Designing a minibinder against a Candolleomyces DUF302 protein

A surface that mixes hydrophobic side chains with charges of both signs poses a double problem: a binder has to cover the nonpolar parts without cutting off the charged groups from water or a partner. Such was the largely helical site considered here, on a DUF302 domain-containing protein from Candolleomyces. All structures and binding outcomes came from computed models of the complex, and none was measured.

Target sequence, possibly one domain of the protein: MTFTKAIGYCPTQLISYATTASFAVVQGRLEEKIHKSESISTNVLAKIRQAQTADEIVQSIQNVTQGGDFMYFTEYVHGAWMRTLAGNPRIPATVAYTFGNPLIARPIFQEDITAGTFIPLRLIIEEVNAPDAAGTDVPCAKTTISYHLPSSLIPETSNQILKDQLFILDARVEKLVLDVIRETSNL

Starting minibinder, 65 residues: MSRIVDEVEEKLKEENREFVSVPKSRRRLAKRIKKALKRRFKGRGVYIGLILASFDEFAIIVNKR

Modelled complex:
């Protein structure tokens, strides 16, 4: 029996945005924009797994995304289990989301299947403890949203088609995040 | 056509990269936009590429690097 090990190096970038919007507001906006309710209620991930034709997959995804880029896959409510395990109620709210779109992923995976190590994408939202402000009345950030920049997760030697595809994915994720953290006046 | 190219050129004053999305059903339009961008940026060290960005979307990449 033989095997080999290869090590690749990626100039990885972590992108973080801070906003004065509350955790609840950011969470609600994010879940709406990645279509969490529709993803769960239609059971889209099971439909994709069970599909026998490309048209079934396309229709199942488009029914959830409704012209948008992304759909919800799952989440990890890290703040809850960390508070319990540490016995520390001051640990802030923290949720990691897994989200993506197989219709965007397919041409990426055709160039490099190892992109599946970071696709579907992940981001994390975290409540910021404002008490660390130096006792001033200056408003401070209440929530952060962080993700690894998709194009930074591949080696610099990757082919140009893959680099271009991930540049576009970078723009899609940034648009999502900016849409979540910016102020809106109403519905 | 020139409106799209002008918008890309304007954005590249602030950014190093930009892209234009075109439905896959409009393949000829995508190729015409690519050609127009190549003409506008000829000799300026700008990379212009056409890729499939999703199952039904082309993108024309414009990159100053």
């Amino acid at each position: 029996m033989t095997f080999t090990k290869a090590i690749g190096y990626c100039p990885t970038q972590l992108i973080s945005y801070a906003t004065t919007a509350s955790f609840a507001v950011v969470q609600g906006r994010l879940e709406e924009k990645i279509h969490k309710s529709e993803s769960i209620s239609t059971n889209v991930l099971a439909k994709i797994r069970q599909a026998q034709t490309a048209d079934e997959i396309v229709q199942s995804i488009q029914n959830v995304t409704q012209g948008g880029d992304f759909m919800y896959f799952t989440e990890y409510v890290h703040g809850a289990w960390m508070r319990t395990l540490a016995g520390n109620p001051r640990i802030p709210a923290t949720v990691a989301y897994t989200f993506g779109n197989p219709l965007i992923a397919r041409p990426i995976f055709q160039e490099d299947i190892t992109a599946g190590t970071f696709i579907p994408l992940r981001l994390i939202i975290e409540e910021v403890n404002a008490p660390d402000a130096a006792g001033t009345d200056v408003p401070c950030a209440k929530t952060t949203i962080s993700y690894h920049l998709p194009s930074s997760l591949i080696p610099e030697t990757s082919n140009q088609i893959l680099k271009d595809q991930l540049f576009i994915l970078d723009a899609r994720v940034e648009k999502l995040v900016l849409d979540v953290i910016r102020e809106t006046s109403n519905l | 056509m020139s409106r799209i190219v002008d918008e890309v050129e304007e954005k590249l004053k602030e950014e190093n990269r930009e892209f234009v999305s075109v439905p896959k059903s409009r393949r000829r339009l995508a190729k015409r936009i690519k050609k127009a961008l190549k003409r506008r940026f000829k000799g300026r060290g700008v990379y212009i590429g056409l890729i499939l960005a999703s199952f039904d979307e082309f993108a024309i990449i414009v990159n100053k690097r």

The binder presented three strands and a loop. Its R17, F19, I51, A53, A59 and I61 lay against the target stretch that includes D164, F167, I168 and A171, while its S54 and F55 reached target I104 and L103, respectively. Binder R17 and E57 formed salt bridges with target D170 and R172, respectively, and binder Y47 hydrogen-bonded to target D164. Each variant was made from, and compared with, the best design so far, called the template. All changes were in the binder.

G49R, in the second strand, was predicted to improve binding. The glycine had made no steady contact with the target, whereas the arginine lay against target Q160 and formed a salt bridge with D164. A long, positive side chain probably suited this spot because it could reach the acid and offer it a complementary charge. This variant became the template.

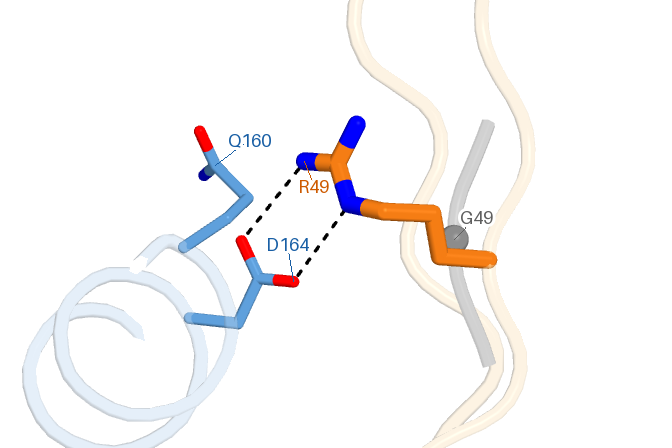
G49R beside target Q160 and D164, with the old side chain in gray, the new one in orange and target residues in blue. Dashes in these pictures mark polar contacts in a single prediction; a bond that most other predictions lack is treated as absent in the text.

R17F, in the first strand, left predicted binding about the same. The arginine had rested on target F167, and the phenylalanine touched both F167 and I168. However, binder F19 lost its contact with F167, and binder R49 lost its salt bridge to D164. The added hydrophobic contact may have been offset by these losses. The template kept R17.

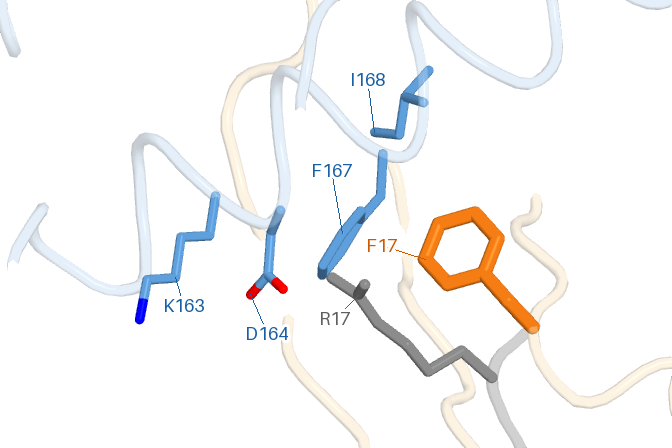
R17F with target K163, D164, F167 and I168.

The next variant combined Y47H, F55V and A59G, and its predicted binding was stronger. In the second strand, Y47 no longer had a steady target contact in the template, and histidine made none either. In the loop, valine preserved the backbone hydrogen bond and packing with target L103, while exchanging the phenylalanine's contact with target V58 for one with R106. In the third strand, glycine only grazed target I168, where alanine had packed. Binder I61 also gained contact with target F167. Smaller side chains may have let the surfaces settle together differently, but no single change could be credited. All three were carried forward.

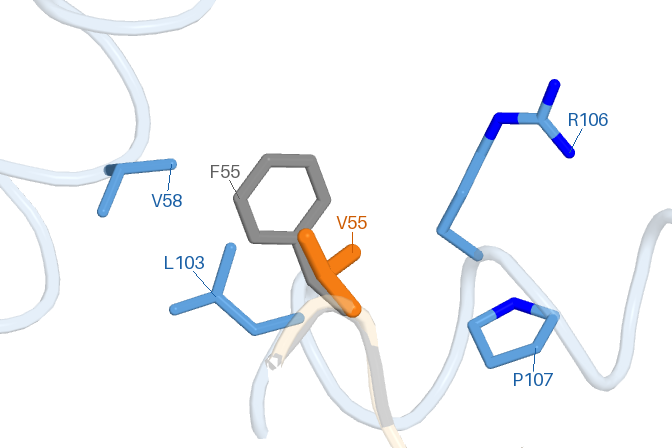
F55V with target V58, L103, R106 and P107.

With F19V, in the first strand, the binder was predicted to bind much more weakly. The phenylalanine had spanned target F167, I168 and A171; valine kept F167 and I168 but fell short of A171. Binder K24 also came close to target R106, a like charge. Hydrophobic character alone seemed insufficient here, and the breadth of the ring probably mattered. F19 was retained.

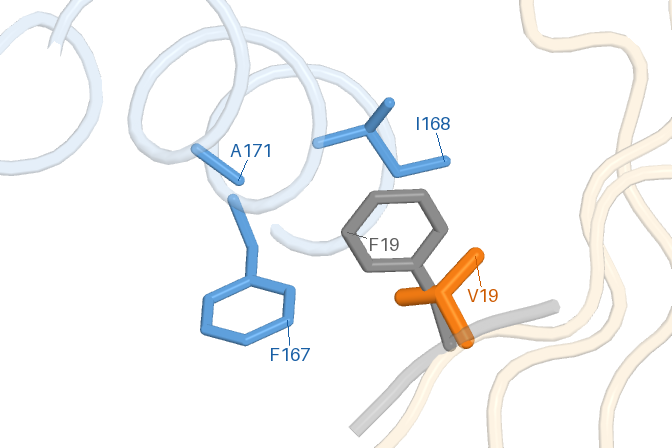
F19V with target F167, I168 and A171.

R49T was predicted to diminish binding sharply. Threonine barely reached target D164 and reproduced neither the arginine's salt bridge nor its contact with Q160. Binder I51 gained packing against target I168, evidently too little to compensate. Together with the earlier glycine, this suggested that position 49 benefited from length and positive charge, and the arginine stayed.

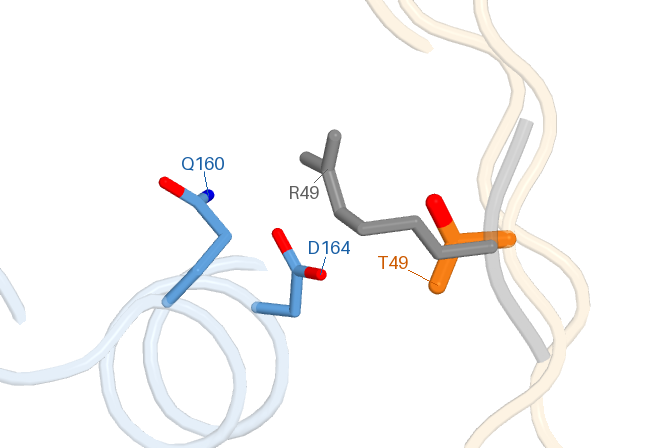
R49T with target Q160 and D164.

F19E made the binder far less likely to bind, by the model. No reliable pose emerged, so the glutamate's contacts could not be read. It would have put a negative charge where the ring had covered target F167, I168 and A171, and shielding a carboxylate from water against nonpolar groups is costly. The change was discarded.

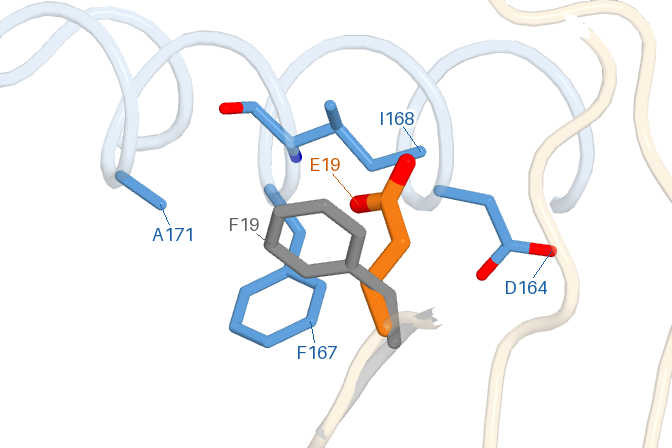
F19E laid onto the earlier design's pose, with target D164, F167, I168 and A171.

For F19R, predicted binding was much weaker, and the complex again had no dependable arrangement. Arginine is long and partly aliphatic, but it ends in a strongly hydrated charge. With valine and both charges having fared poorly, the likeliest reading was that the target patch at F167, I168 and A171 needed a partner both large and nonpolar. The template was unchanged.

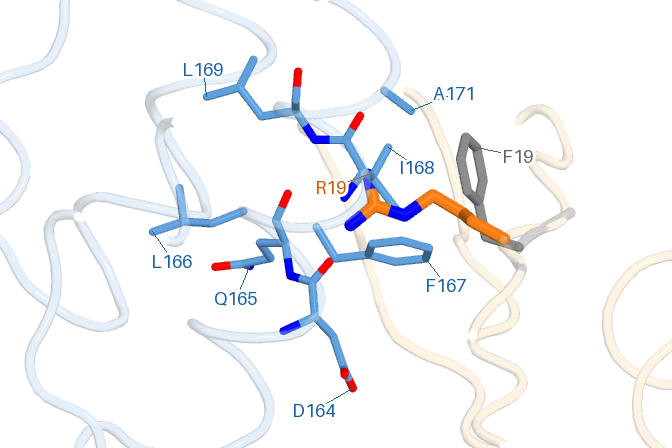
F19R laid onto the earlier design's pose, with target D164, Q165, L166, F167, I168, L169 and A171.

Together, F19E, R49S and V55G were predicted to impair binding severely. The model could not place this variant with confidence. The changes removed the ring on the target's hydrophobic patch, the arginine paired with target D164, and the valine side chain against target L103 and R106. Since F19E alone had already caused a large predicted loss, the result said little about the other two. None was kept.

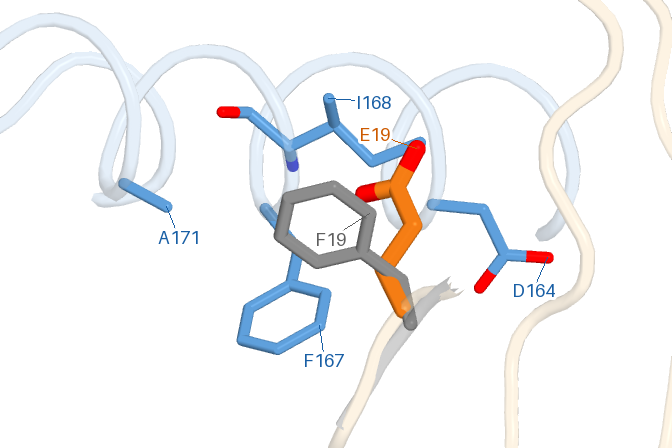
F19E in the combined variant, laid onto the earlier design's pose, with target D164, F167, I168 and A171.

A53Y, in the second strand, was predicted to diminish binding greatly. The alanine's methyl group had sat directly against target I168, and with tyrosine there was no trustworthy pose to inspect. A bulky ring probably could not fit where the strand ran so close to the target helix. The template kept its alanine.

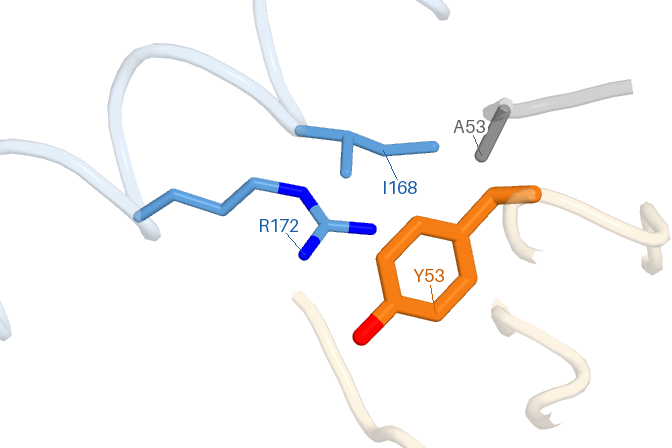
A53Y with target I168 and R172.

S54R, one residue along, was predicted to boost binding. Like the serine, the arginine packed against target I104, but it also formed a salt bridge with D69 in a target loop. Elsewhere, binder S21 gained a hydrogen bond to target R172 and binder V55 gained contact with target P107, while binder D56 lost a hydrogen bond to target Q62. The gains apparently outweighed both that loss and the new arginine's proximity to the positive target R172. This variant became the template.

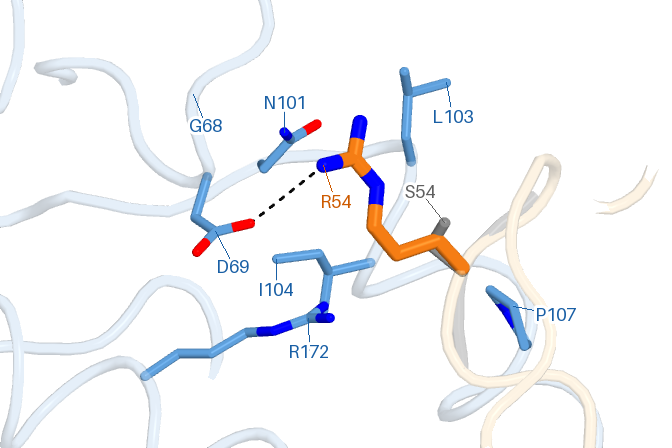
S54R with target G68, D69, N101, L103, I104, P107 and R172.

Predicted binding was far weaker after E57D, in the third strand. The glutamate had formed a salt bridge with target R172, whereas the aspartate variant could not be positioned reliably. The charge was the same and the side chain just one methylene shorter, which suggested that the pairing depended on reach and geometry. E57 stayed.

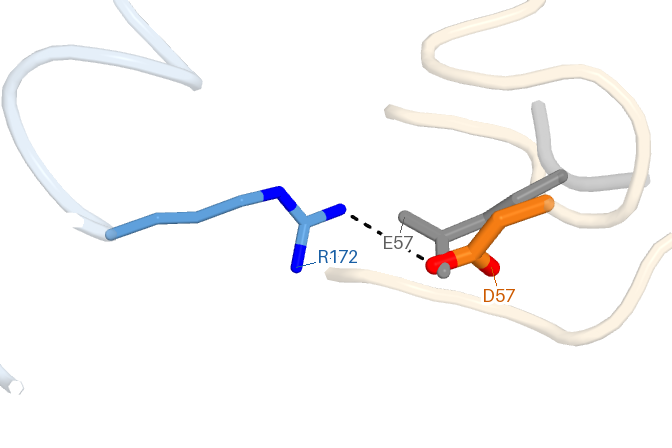
E57D with target R172.

The R54D variant was much less likely to bind, by the model, and had no well-supported pose. The arginine had paired with target D69 and lain along I104. Aspartate would have offered little nonpolar surface and brought a like charge toward D69. Any attraction to the nearby target R172 was apparently not enough, and the change was dropped.

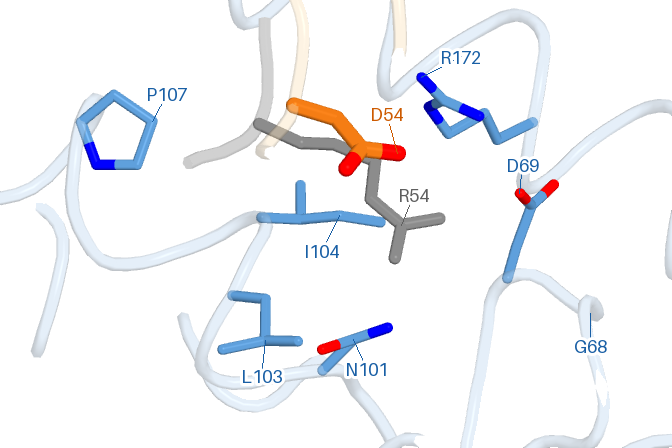
R54D with target G68, D69, N101, L103, I104, P107 and R172.

R54M was predicted to impair binding heavily, also leaving the placement uncertain. Methionine could in principle have packed on target I104 without repelling R172, but it could not form the salt bridge to D69. This pointed to the value of the arginine's charge. It was not a full explanation, since the uncharged serine had supported a pose earlier; a wholly nonpolar side chain may also have suited these polar surroundings poorly. R54 was retained.

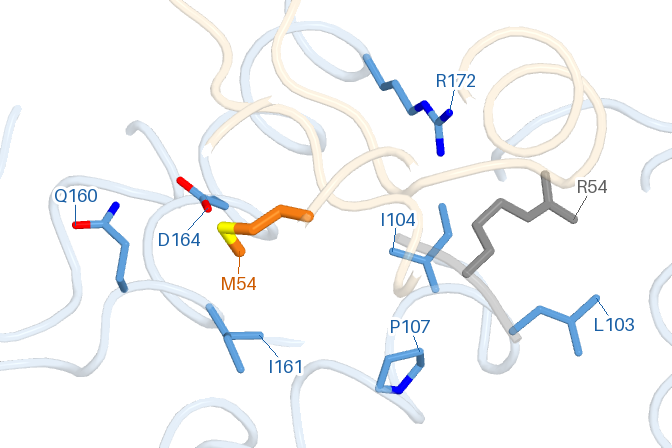
R54M laid onto the earlier design's pose, with target L103, I104, P107, Q160, I161, D164 and R172.

E18Y, in the first strand, made no appreciable difference to predicted binding. Both glutamate and tyrosine only brushed target F167. Neighbouring side chains in a strand point to opposite faces, so position 18 probably faced away from the surface used by binder R17 and F19. The template remained as it was.

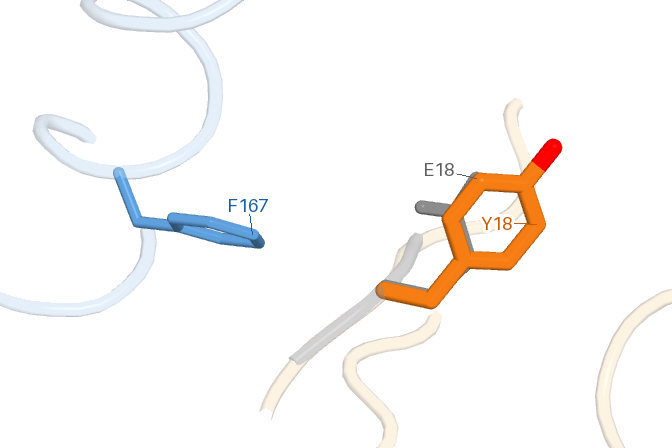
E18Y with target F167.

The A53T variant was predicted to bind far more weakly. Threonine still packed on target I168, as alanine had, but binder S21 lost its hydrogen bond to target R172 and binder V55 lost contact with target P107. Even this modest, branched addition may have nudged the binder out of position, consistent with the tight space inferred from tyrosine. A53 stayed.

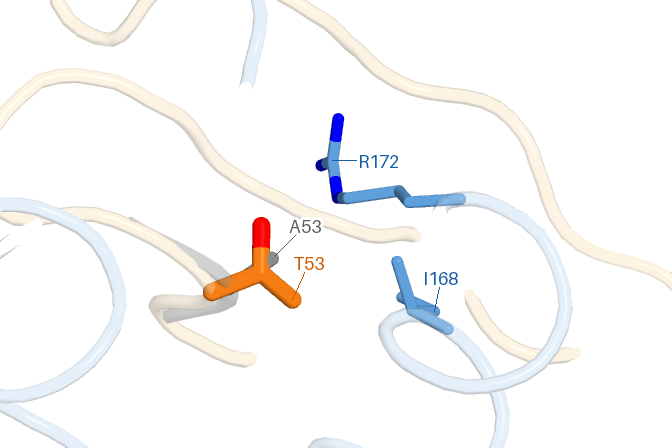
A53T with target I168 and R172.

S21D, in the first strand, was predicted to diminish binding markedly. The serine's hydrogen bond to target R172 became a salt bridge, and binder V55 lost contact with target P107. These contacts did not readily explain so large a drop. One possibility was that a second acid near R172, already paired with binder E57, cost more in desolvation and repulsion than it returned. The serine was kept.

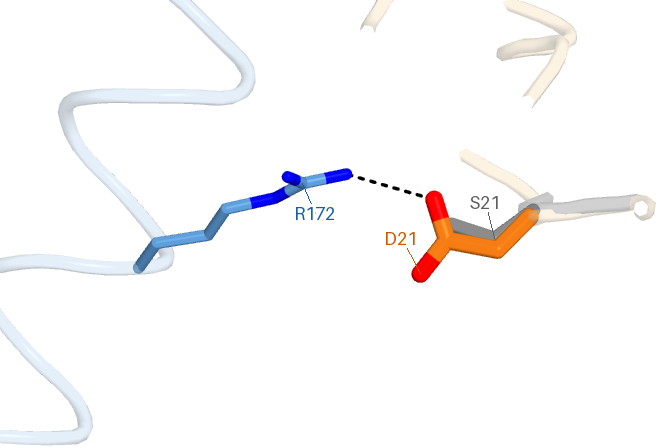
S21D with target R172.

The best design overall was the template established by S54R, which also carried G49R, Y47H, F55V and A59G. It was predicted to bind far more tightly than the starting design, and its interface was modelled with confidence.

Final sequence: MSRIVDEVEEKLKEENREFVSVPKSRRRLAKRIKKALKRRFKGRGVHIRLILARVDEFGIIVNKR

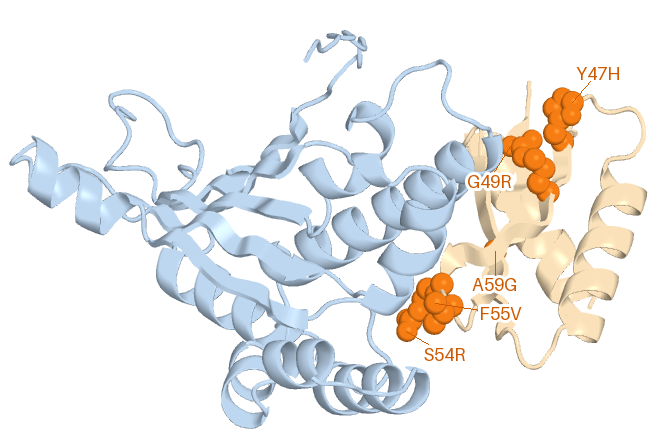
The whole final complex, with the target in pale blue, the binder in pale orange and side chains that differ from the start as orange spheres.

The predictions favored a hydrophobic centre bordered by well-placed polar partners. Target F167, I168 and A171 were best served by a large nonpolar ring at binder position 19, supported by R17 and I61, with a small alanine at 53 against I168. Binder I51 covered target I161, D164 and Q165, and binder L52 touched target P107 and made a backbone hydrogen bond to Q165. Binder V55 lay against target L103, R106 and P107 and held a backbone hydrogen bond to L103, though its own contribution was never isolated.

Around that centre, the models preferred arginines at binder positions 49 and 54, reaching target D164 and D69, respectively, and a glutamate at 57 with a neutral serine at 21 for target R172. The substitutions tried at 17 and 18 made little predicted difference. The predictions argued against a smaller or charged residue at 19, added bulk at 53, a short side chain at 49, an acid or methionine at 54, a shorter acid at 57, and an additional acid at 21.